The target is a TusA family sulfurtransferase from Candidatus Desantisbacteria.

Target sequence: MKVNATLDAVGLYCPVPVMLTTEKMKELKKGDTLEILTDDPDSLEDIPNWCKIADHRFLKIARENGIYRFYLQKESIDESN

Starting nanobody sequence: EVQLVESGGGLVQPGGSLRLSCAASGFNSRDDYLIGWVRRAPGKGEELVAYINPKTGITWYADSVKGRFTISADISKNTAYLQMNSLRVEDTAVYYCARFLRGGRRRGPREYWGQGTLVTVSS

Co-folded model of the target and the binder:
């Protein structure tokens, strides 16, 4: 899977990884894939929940050596009026 | 002192079912946590299969198992269950129960693991 952006939130704790994800998604275009790295178990619930509320596509979670990798795809677009 | 004990693995034919159990002991009753399963097949990395938040009932499933696996928890028994239906050969793996401690910055481990139970799906 190719990614358009990577957000490294390793070492950060709830709510910081979700806050950074929110800000990073504002920089992306519809269809862009965001990879998010965390090691805070709160992210396992927080990031998929945020993705659902923000109406973006949740692709998958991978876990290796205590690092969680979340793959999201930007779908909804900020209001541009 | 903390322990996760898994059971329910075995050999089953494609299309069959198994129910995995994960019994917890020694954990602080006030902990906020997720409980779930990670599987590892030979030559493959770790795949997070499913988890549940026992307090809220919120669940998550990997796309590879959606519609076939159901995770549940019985708080009174400190036990989580993974009902695996419509099993396929690619589900063959060692399944590890895992507890993920929530609540931000903490001392000590944030993940606890069971011993693993082998699930073999073969005709």
């Amino acid at each position: 899977m190719k990614v358009n952006a990577t957000l490294d939130a390793v070492g950060l704790y709830c709510p910081v990884p979700v806050m950074l994800t929110t800000e990073k998604m504002k920089e992306l275009k519809k269809g862009d894939t965001l990879e998010i790295l965390t090691d805070d178990p709160d992210s396992l619930e927080d990031i998929p929940n945020w993705c659902k509320i923000a109406d973006h596509r949740f692709l998958k979670i991978a876990r290796e050596n205590g690092i969680y990798r979340f793959y999201l795809q930007k779908e909804s677009i900020d209001e541009s009026n | 002192e903390v322990q996760l004990v898994e059971s329910g693995g075995g050999l089953v034919q494609p299309g069959g079912s198994l129910r995995l159990s994960c019994a917890a002991s020694g954990f602080n009753s006030r902990d906020d946590y997720l409980i779930g399963w990670v599987r590892r097949a030979p030559g493959k990395g770790e795949e997070l299969v499913a988890y549940i938040n026992p307090k809220t009932g919120i669940t998550w499933y990997a796309d590879s198992v959606k519609g076939r696996f159901t995770i549940s928890a019985d708080i009174s028994k400190n036990t989580a269950y993974l009902q695996m239906n419509s099993l396929r050969v690619e589900d063959t793996a060692v399944y590890y129960c895992a507890r993920f401690l929530r609540g931000g910055r903490r001392r000590g481990p944030r993940e606890y693991w069971g011993q693993g139970t082998l699930v073999t799906v073969s005709s």

Every structure and outcome here comes from a computed prediction of the interface, and none has been confirmed by experiment.

Our first candidate is F100→V in the binder's CDR3, numbering sequentially along each chain, and it is computed to be strongly unfavorable. Phenylalanine rests against target L44 and Y68. The smaller valine touches target P41 and L44 but no longer reaches Y68, suggesting that it underfills this hydrophobic site. Binder G104 also loses its backbone hydrogen bond to target D42, while binder D63 gains contacts with target R57 and L59. The starting design remains the reference, our best design so far.

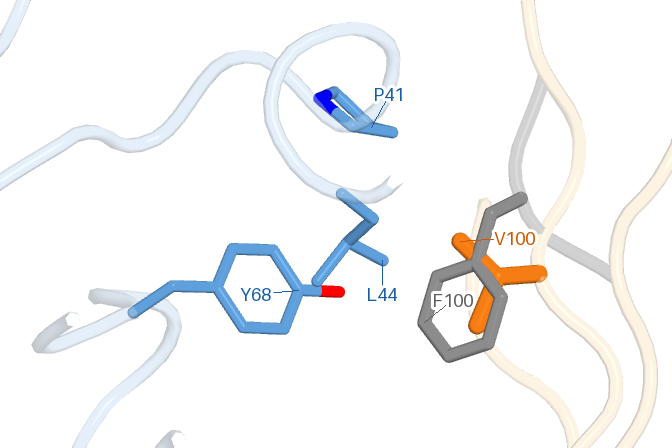
F100→V beside target P41, L44 and Y68, with the old side chain in gray, the new one in orange and target residues in blue. Dashes in these pictures mark polar contacts in a single prediction; a bond that most other predictions lack is treated as absent in the text.

With R110→T, also in CDR3, predicted affinity is about the same. Arginine forms a salt bridge with target D40 and lies against P41, whereas threonine keeps only the proline contact. The bridge apparently adds little here, and the reference keeps its arginine.

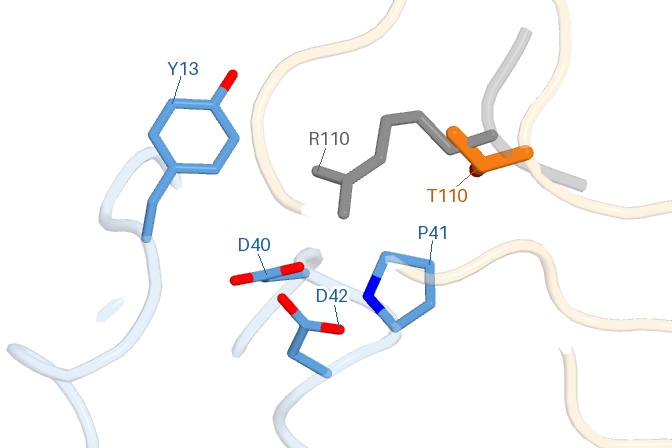
R110→T with target Y13, D40, P41 and D42.

The replacement G104→S, in the same loop, is predicted to be harmless, though no gain. Glycine's backbone hydrogen bond to target D42 disappears, and serine finds no lasting partner. Meanwhile binder D63 gains a salt bridge with target R57, and the contact with target Y13 passes from binder R105 to R106. These shifts may offset one another, and serine is not adopted.

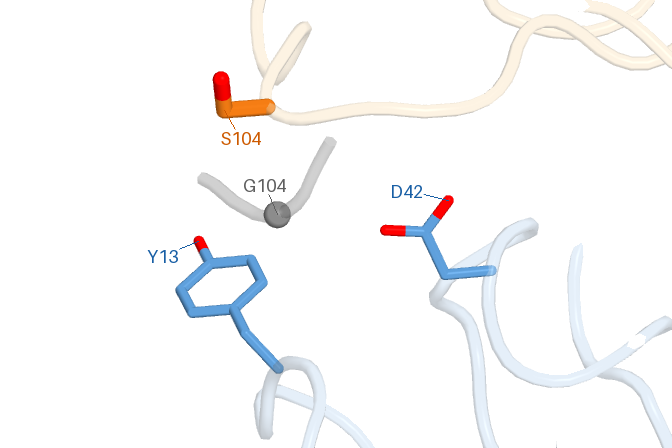
G104→S with target Y13 and D42.

Next comes F100→M, and the modelled interface deteriorates. Like valine, methionine meets target P41 and L44 and gives up Y68. Its penalty is smaller than valine's, perhaps because a longer, flexible side chain fills more of the space the ring leaves behind. Phenylalanine stays.

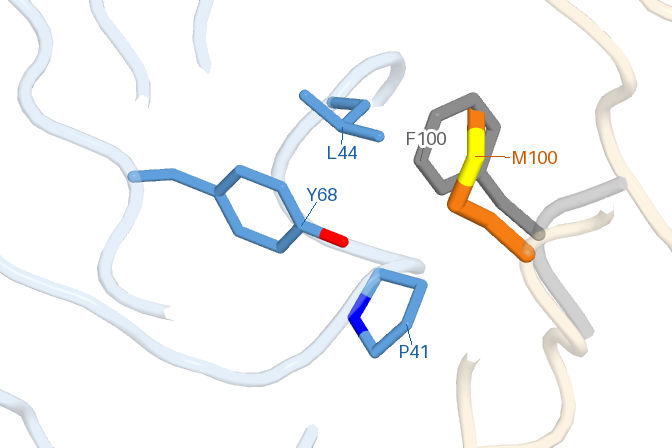
F100→M with target P41, L44 and Y68.

Near the end of CDR3, E111→Q is expected to reduce affinity greatly. Glutamate makes a salt bridge with target R63, and both hydrogen bonds to and leans against target Y68. With glutamine, the prediction cannot place the binder reliably, so we have no new contacts to interpret. Since the two side chains are nearly alike in shape, the lost negative charge is a likely cause.

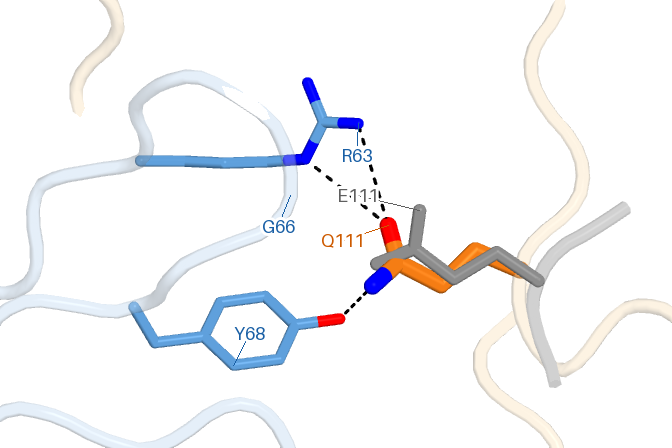
E111→Q with target R63, G66 and Y68.

Moving to CDR2, we have T56→L, which is expected to enhance affinity greatly. Threonine only grazes target E45, and leucine has no persistent contact with the target. Binder L48, in the framework, does newly settle against target L44, which could reflect a small shift in how the nanobody sits, but the contacts do not explain so large an effect. This candidate becomes the reference.

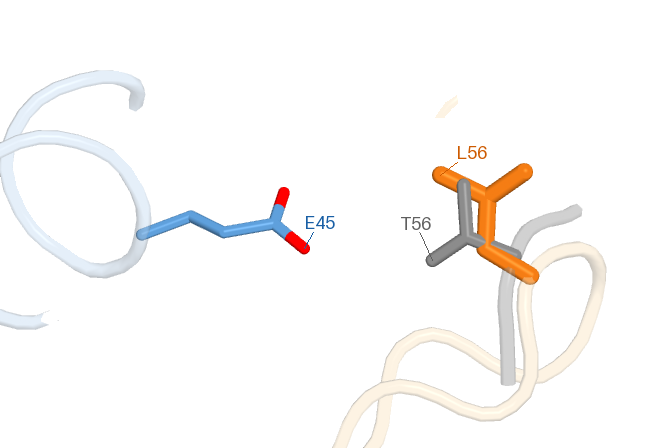
T56→L with target E45.

On that background, the CDR3 replacement E111→D is predicted to be very harmful. Aspartate retains the salt bridge to target R63 and the hydrogen bond to Y68, but no longer nestles against that tyrosine. Elsewhere, binder Y51 gains contact with target E45. Taken with the glutamine result, this suggests that the position needs glutamate's length as well as its charge.

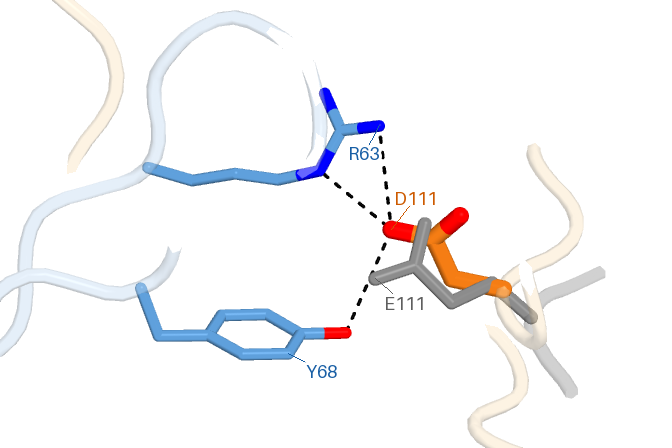
E111→D with target R63 and Y68.

One position earlier, R110→Y is computed to be unfavorable. In the current reference, arginine bridges to target D40 and D42 and touches P41. Tyrosine keeps only the proline, and binder Y51 again picks up target E45. Threonine removed the charge without cost in the earlier background, so the trouble may be tyrosine's bulk, or the charge may matter more now that it also reaches D42.

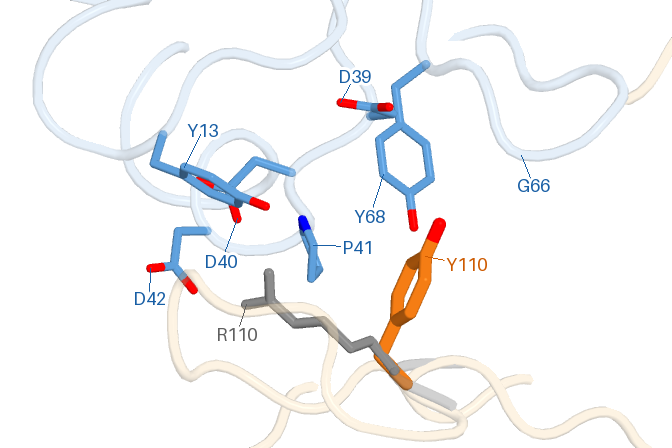
R110→Y with nearby target residues, including D40, P41 and D42.

For G103→R, in CDR3, predicted affinity is lower. The position keeps its own backbone hydrogen bond to target D42, but its neighbors suffer: binder R102 loses its salt bridges to target D42 and D46, and binder G104 loses its bond to D42. A long, positive side chain in an already arginine-rich loop may disturb it through crowding or repulsion.

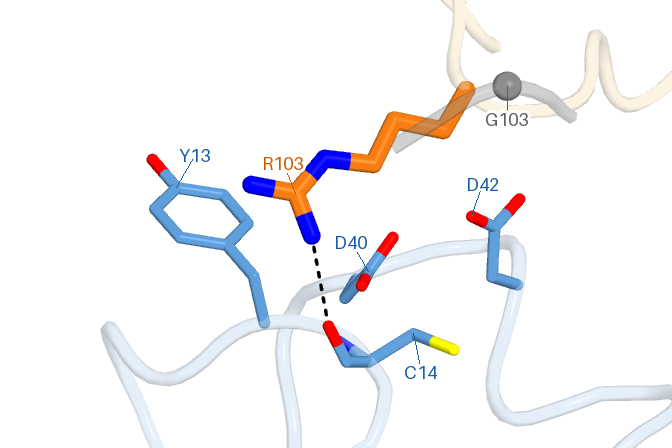
G103→R with target Y13, C14, D40 and D42.

The candidate F100→Y adds a hydroxyl to this CDR3 ring, and the modelled interface deteriorates sharply. In this reference phenylalanine contacts target L44, while tyrosine contacts both L44 and Y68, so lost packing cannot account for the result. One possibility is that the polar hydroxyl is partly buried without a hydrogen-bonding partner. Reaching Y68 is evidently not enough.

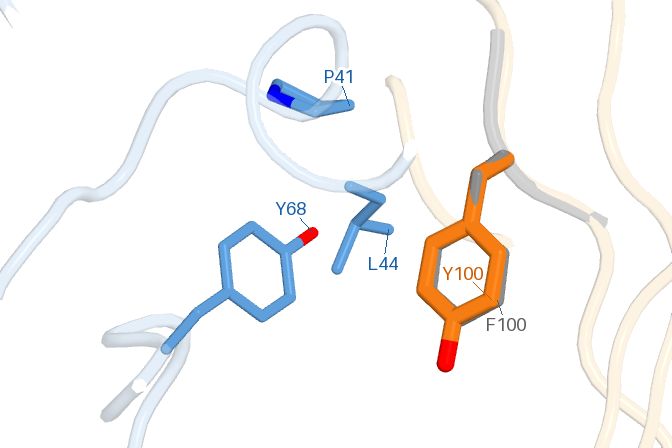
F100→Y with target P41, L44 and Y68.

With R102→L, two positions along CDR3, the modelled interface improves. Arginine forms salt bridges with target D42, E45 and D46, and leucine trades them for a close fit against P41 and D42. Binder Y51 also gains target I61, while binder E111 loses its packing against target Y68. Exposed salt bridges compete with water, so covering the proline with a nonpolar side chain may be worth more. L102 joins L56 in the new reference.

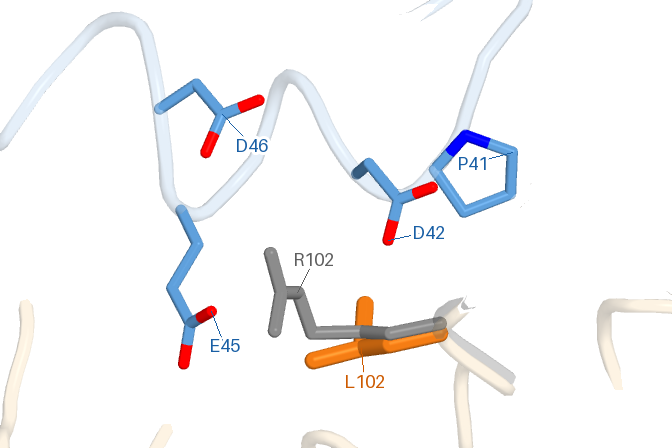
R102→L with target P41, D42, E45 and D46.

At the same position, L102→T is computed to be neutral. Threonine stays against target D42 but lets go of P41. That qualifies our explanation: the proline contact seems dispensable, and the shared advantage may simply be a modestly sized, uncharged side chain. Leucine remains in the reference.

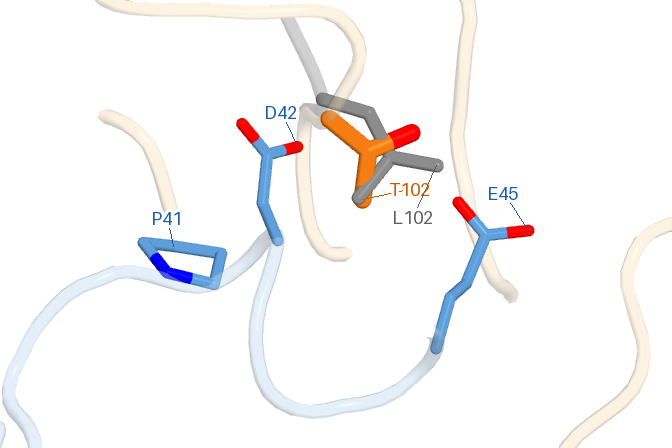
L102→T with target P41, D42 and E45.

Over in CDR1, L34→N is predicted to be severely harmful. Leucine sits snugly against target L44 and E45, whereas asparagine merely brushes them. The two side chains are broadly similar in shape, so the likely problem is a polar amide where target L44 calls for a hydrophobic partner.

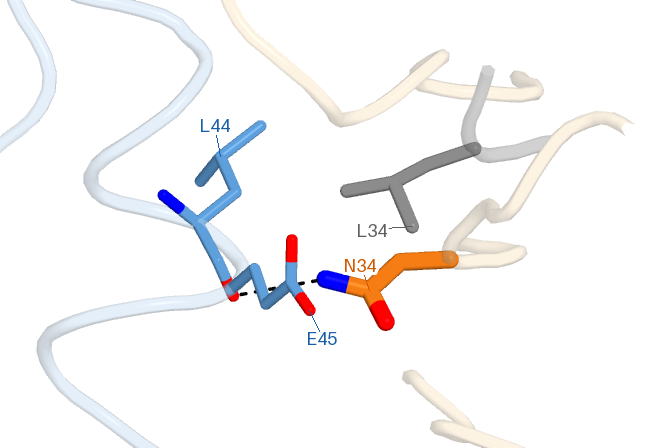
L34→N with target L44 and E45.

Back in CDR3, with L102→Y, predicted affinity is much lower. Tyrosine contacts target D42 and loses P41. Threonine does the same without penalty, so the contacts alone do not separate them. The large, rigid ring is probably harder to accommodate here than a compact or flexible side chain.

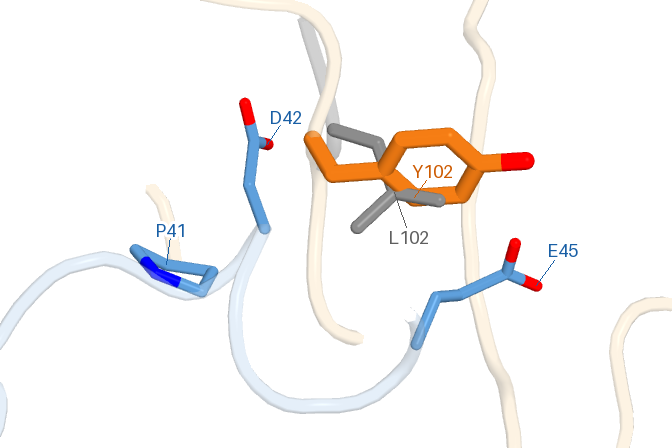
L102→Y with target P41, D42 and E45.

Next door, G103→N leaves predicted affinity essentially unchanged. The backbone hydrogen bond to target D42 survives, although binder L102 loses its contact with that aspartate. The position can apparently accept a side chain, but with nothing gained, the reference keeps glycine.

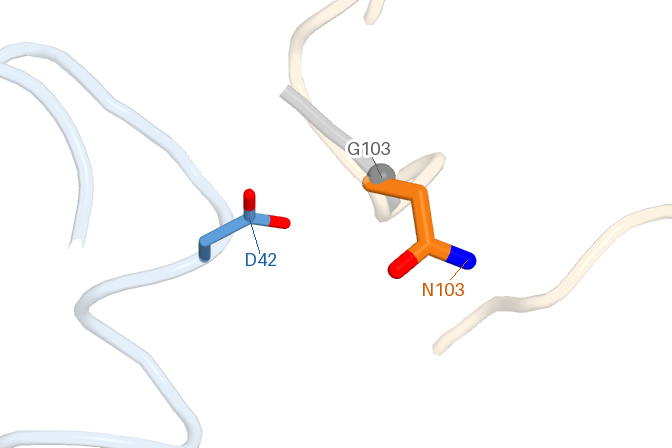
G103→N with target D42.

The replacement G103→A is expected to make no real difference to affinity. Alanine preserves the backbone bond to target D42 and leaves the surrounding contacts intact. Together with asparagine, it suggests that arginine's penalty comes from length or charge rather than a strict need for glycine. It is not carried forward.

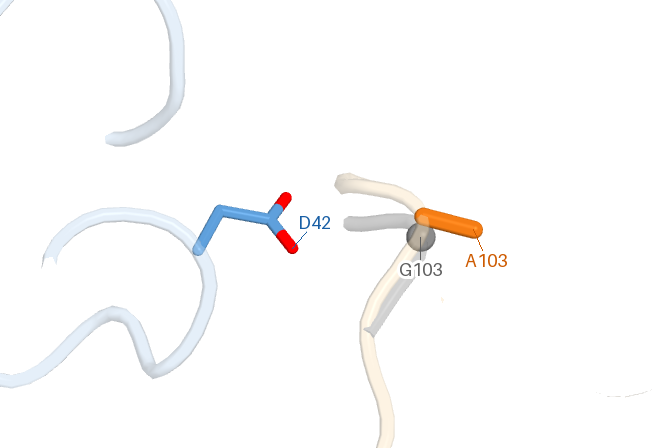
G103→A with target D42.

In CDR2, K55→R is computed to be neither favorable nor unfavorable. Neither side chain engages the target consistently, and both are positive, so the exchange presumably alters little that the target encounters. Lysine stays.

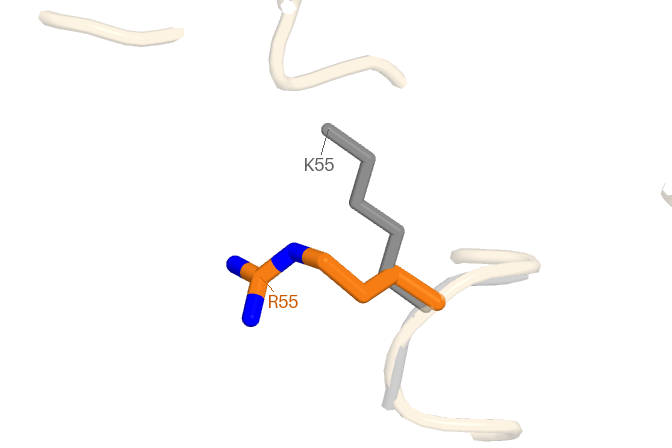
K55→R, with no target residue close enough to be drawn.

With R106→G, in CDR3, the modelled interface holds about level. Neither residue has a stable partner on the target, yet contacts shift elsewhere. Binder W60 gains a hydrogen bond to target N49, while binder L102 and G104 lose their hold on target D42. The gains and losses may balance, and the reference is unchanged.

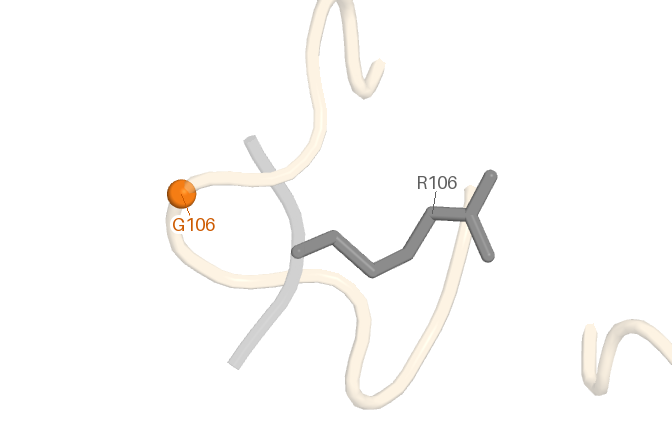
R106→G, with no target residue near enough to appear.

The candidate G104→E, in the same loop, is predicted to be harmless but no better. Glutamate makes no sustained contact, the backbone bond to target D42 is lost, and binder L102 also parts from D42. As with serine, that bond appears expendable, and this replacement is not kept either.

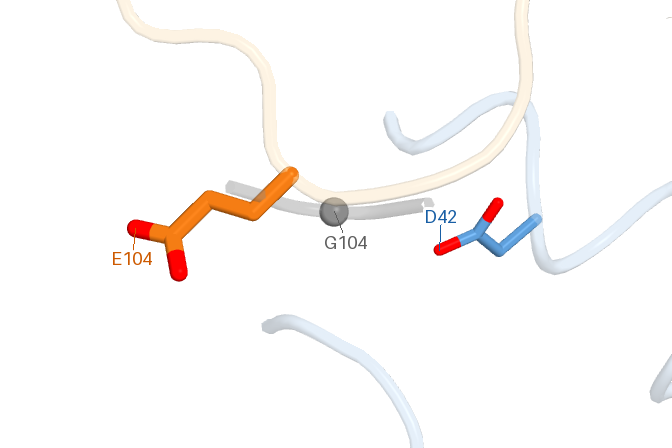
G104→E with target D42.

The best design overall carries T56→L and R102→L. Its predicted affinity is much higher than that of the starting nanobody, and its interface is modelled with confidence.

Final sequence: EVQLVESGGGLVQPGGSLRLSCAASGFNSRDDYLIGWVRRAPGKGEELVAYINPKLGITWYADSVKGRFTISADISKNTAYLQMNSLRVEDTAVYYCARFLLGGRRRGPREYWGQGTLVTVSS

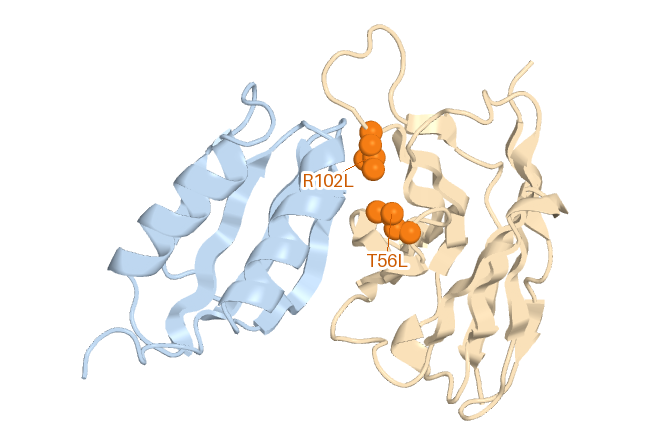
The whole final complex, with the target in pale blue, the binder in pale orange and the side chains from T56→L and R102→L as orange spheres.

So what does this target want from a binder? The predictions favor a well-fitted hydrophobic surface around target L44, supplied in part by binder L34 and F100. A polar amide at 34 is costly, and at 100 phenylalanine outperforms valine, methionine and tyrosine. They also favor glutamate at binder 111, facing target R63 and Y68, where both charge and reach seem to matter.

The modelled interface extends into CDR2 and the framework. Binder L48, Y51 and W60 cover a patch formed by target L44, P48, F58 and I61, and binder N53 hydrogen bonds to target E45. Binder E46 and D63 form salt bridges with target R63 and R57, respectively, and binder W113 lies against target R63. These positions are never varied, so their preferences remain open.

Beside the acidic patch around target D42, more positive charge is not automatically better. The predictions favor leucine or threonine over arginine at binder 102, allow glycine, alanine or asparagine at 103, and are permissive at 104. At 110, arginine serves, and threonine does equally well in the starting background. Leucine at 56 brings the largest predicted gain, although it has no regular contact with the target. What the predictions advise against is tyrosine at 102 or 110, arginine at 103, a shorter or uncharged substitute for E111, and smaller or more polar side chains in place of L34 and F100.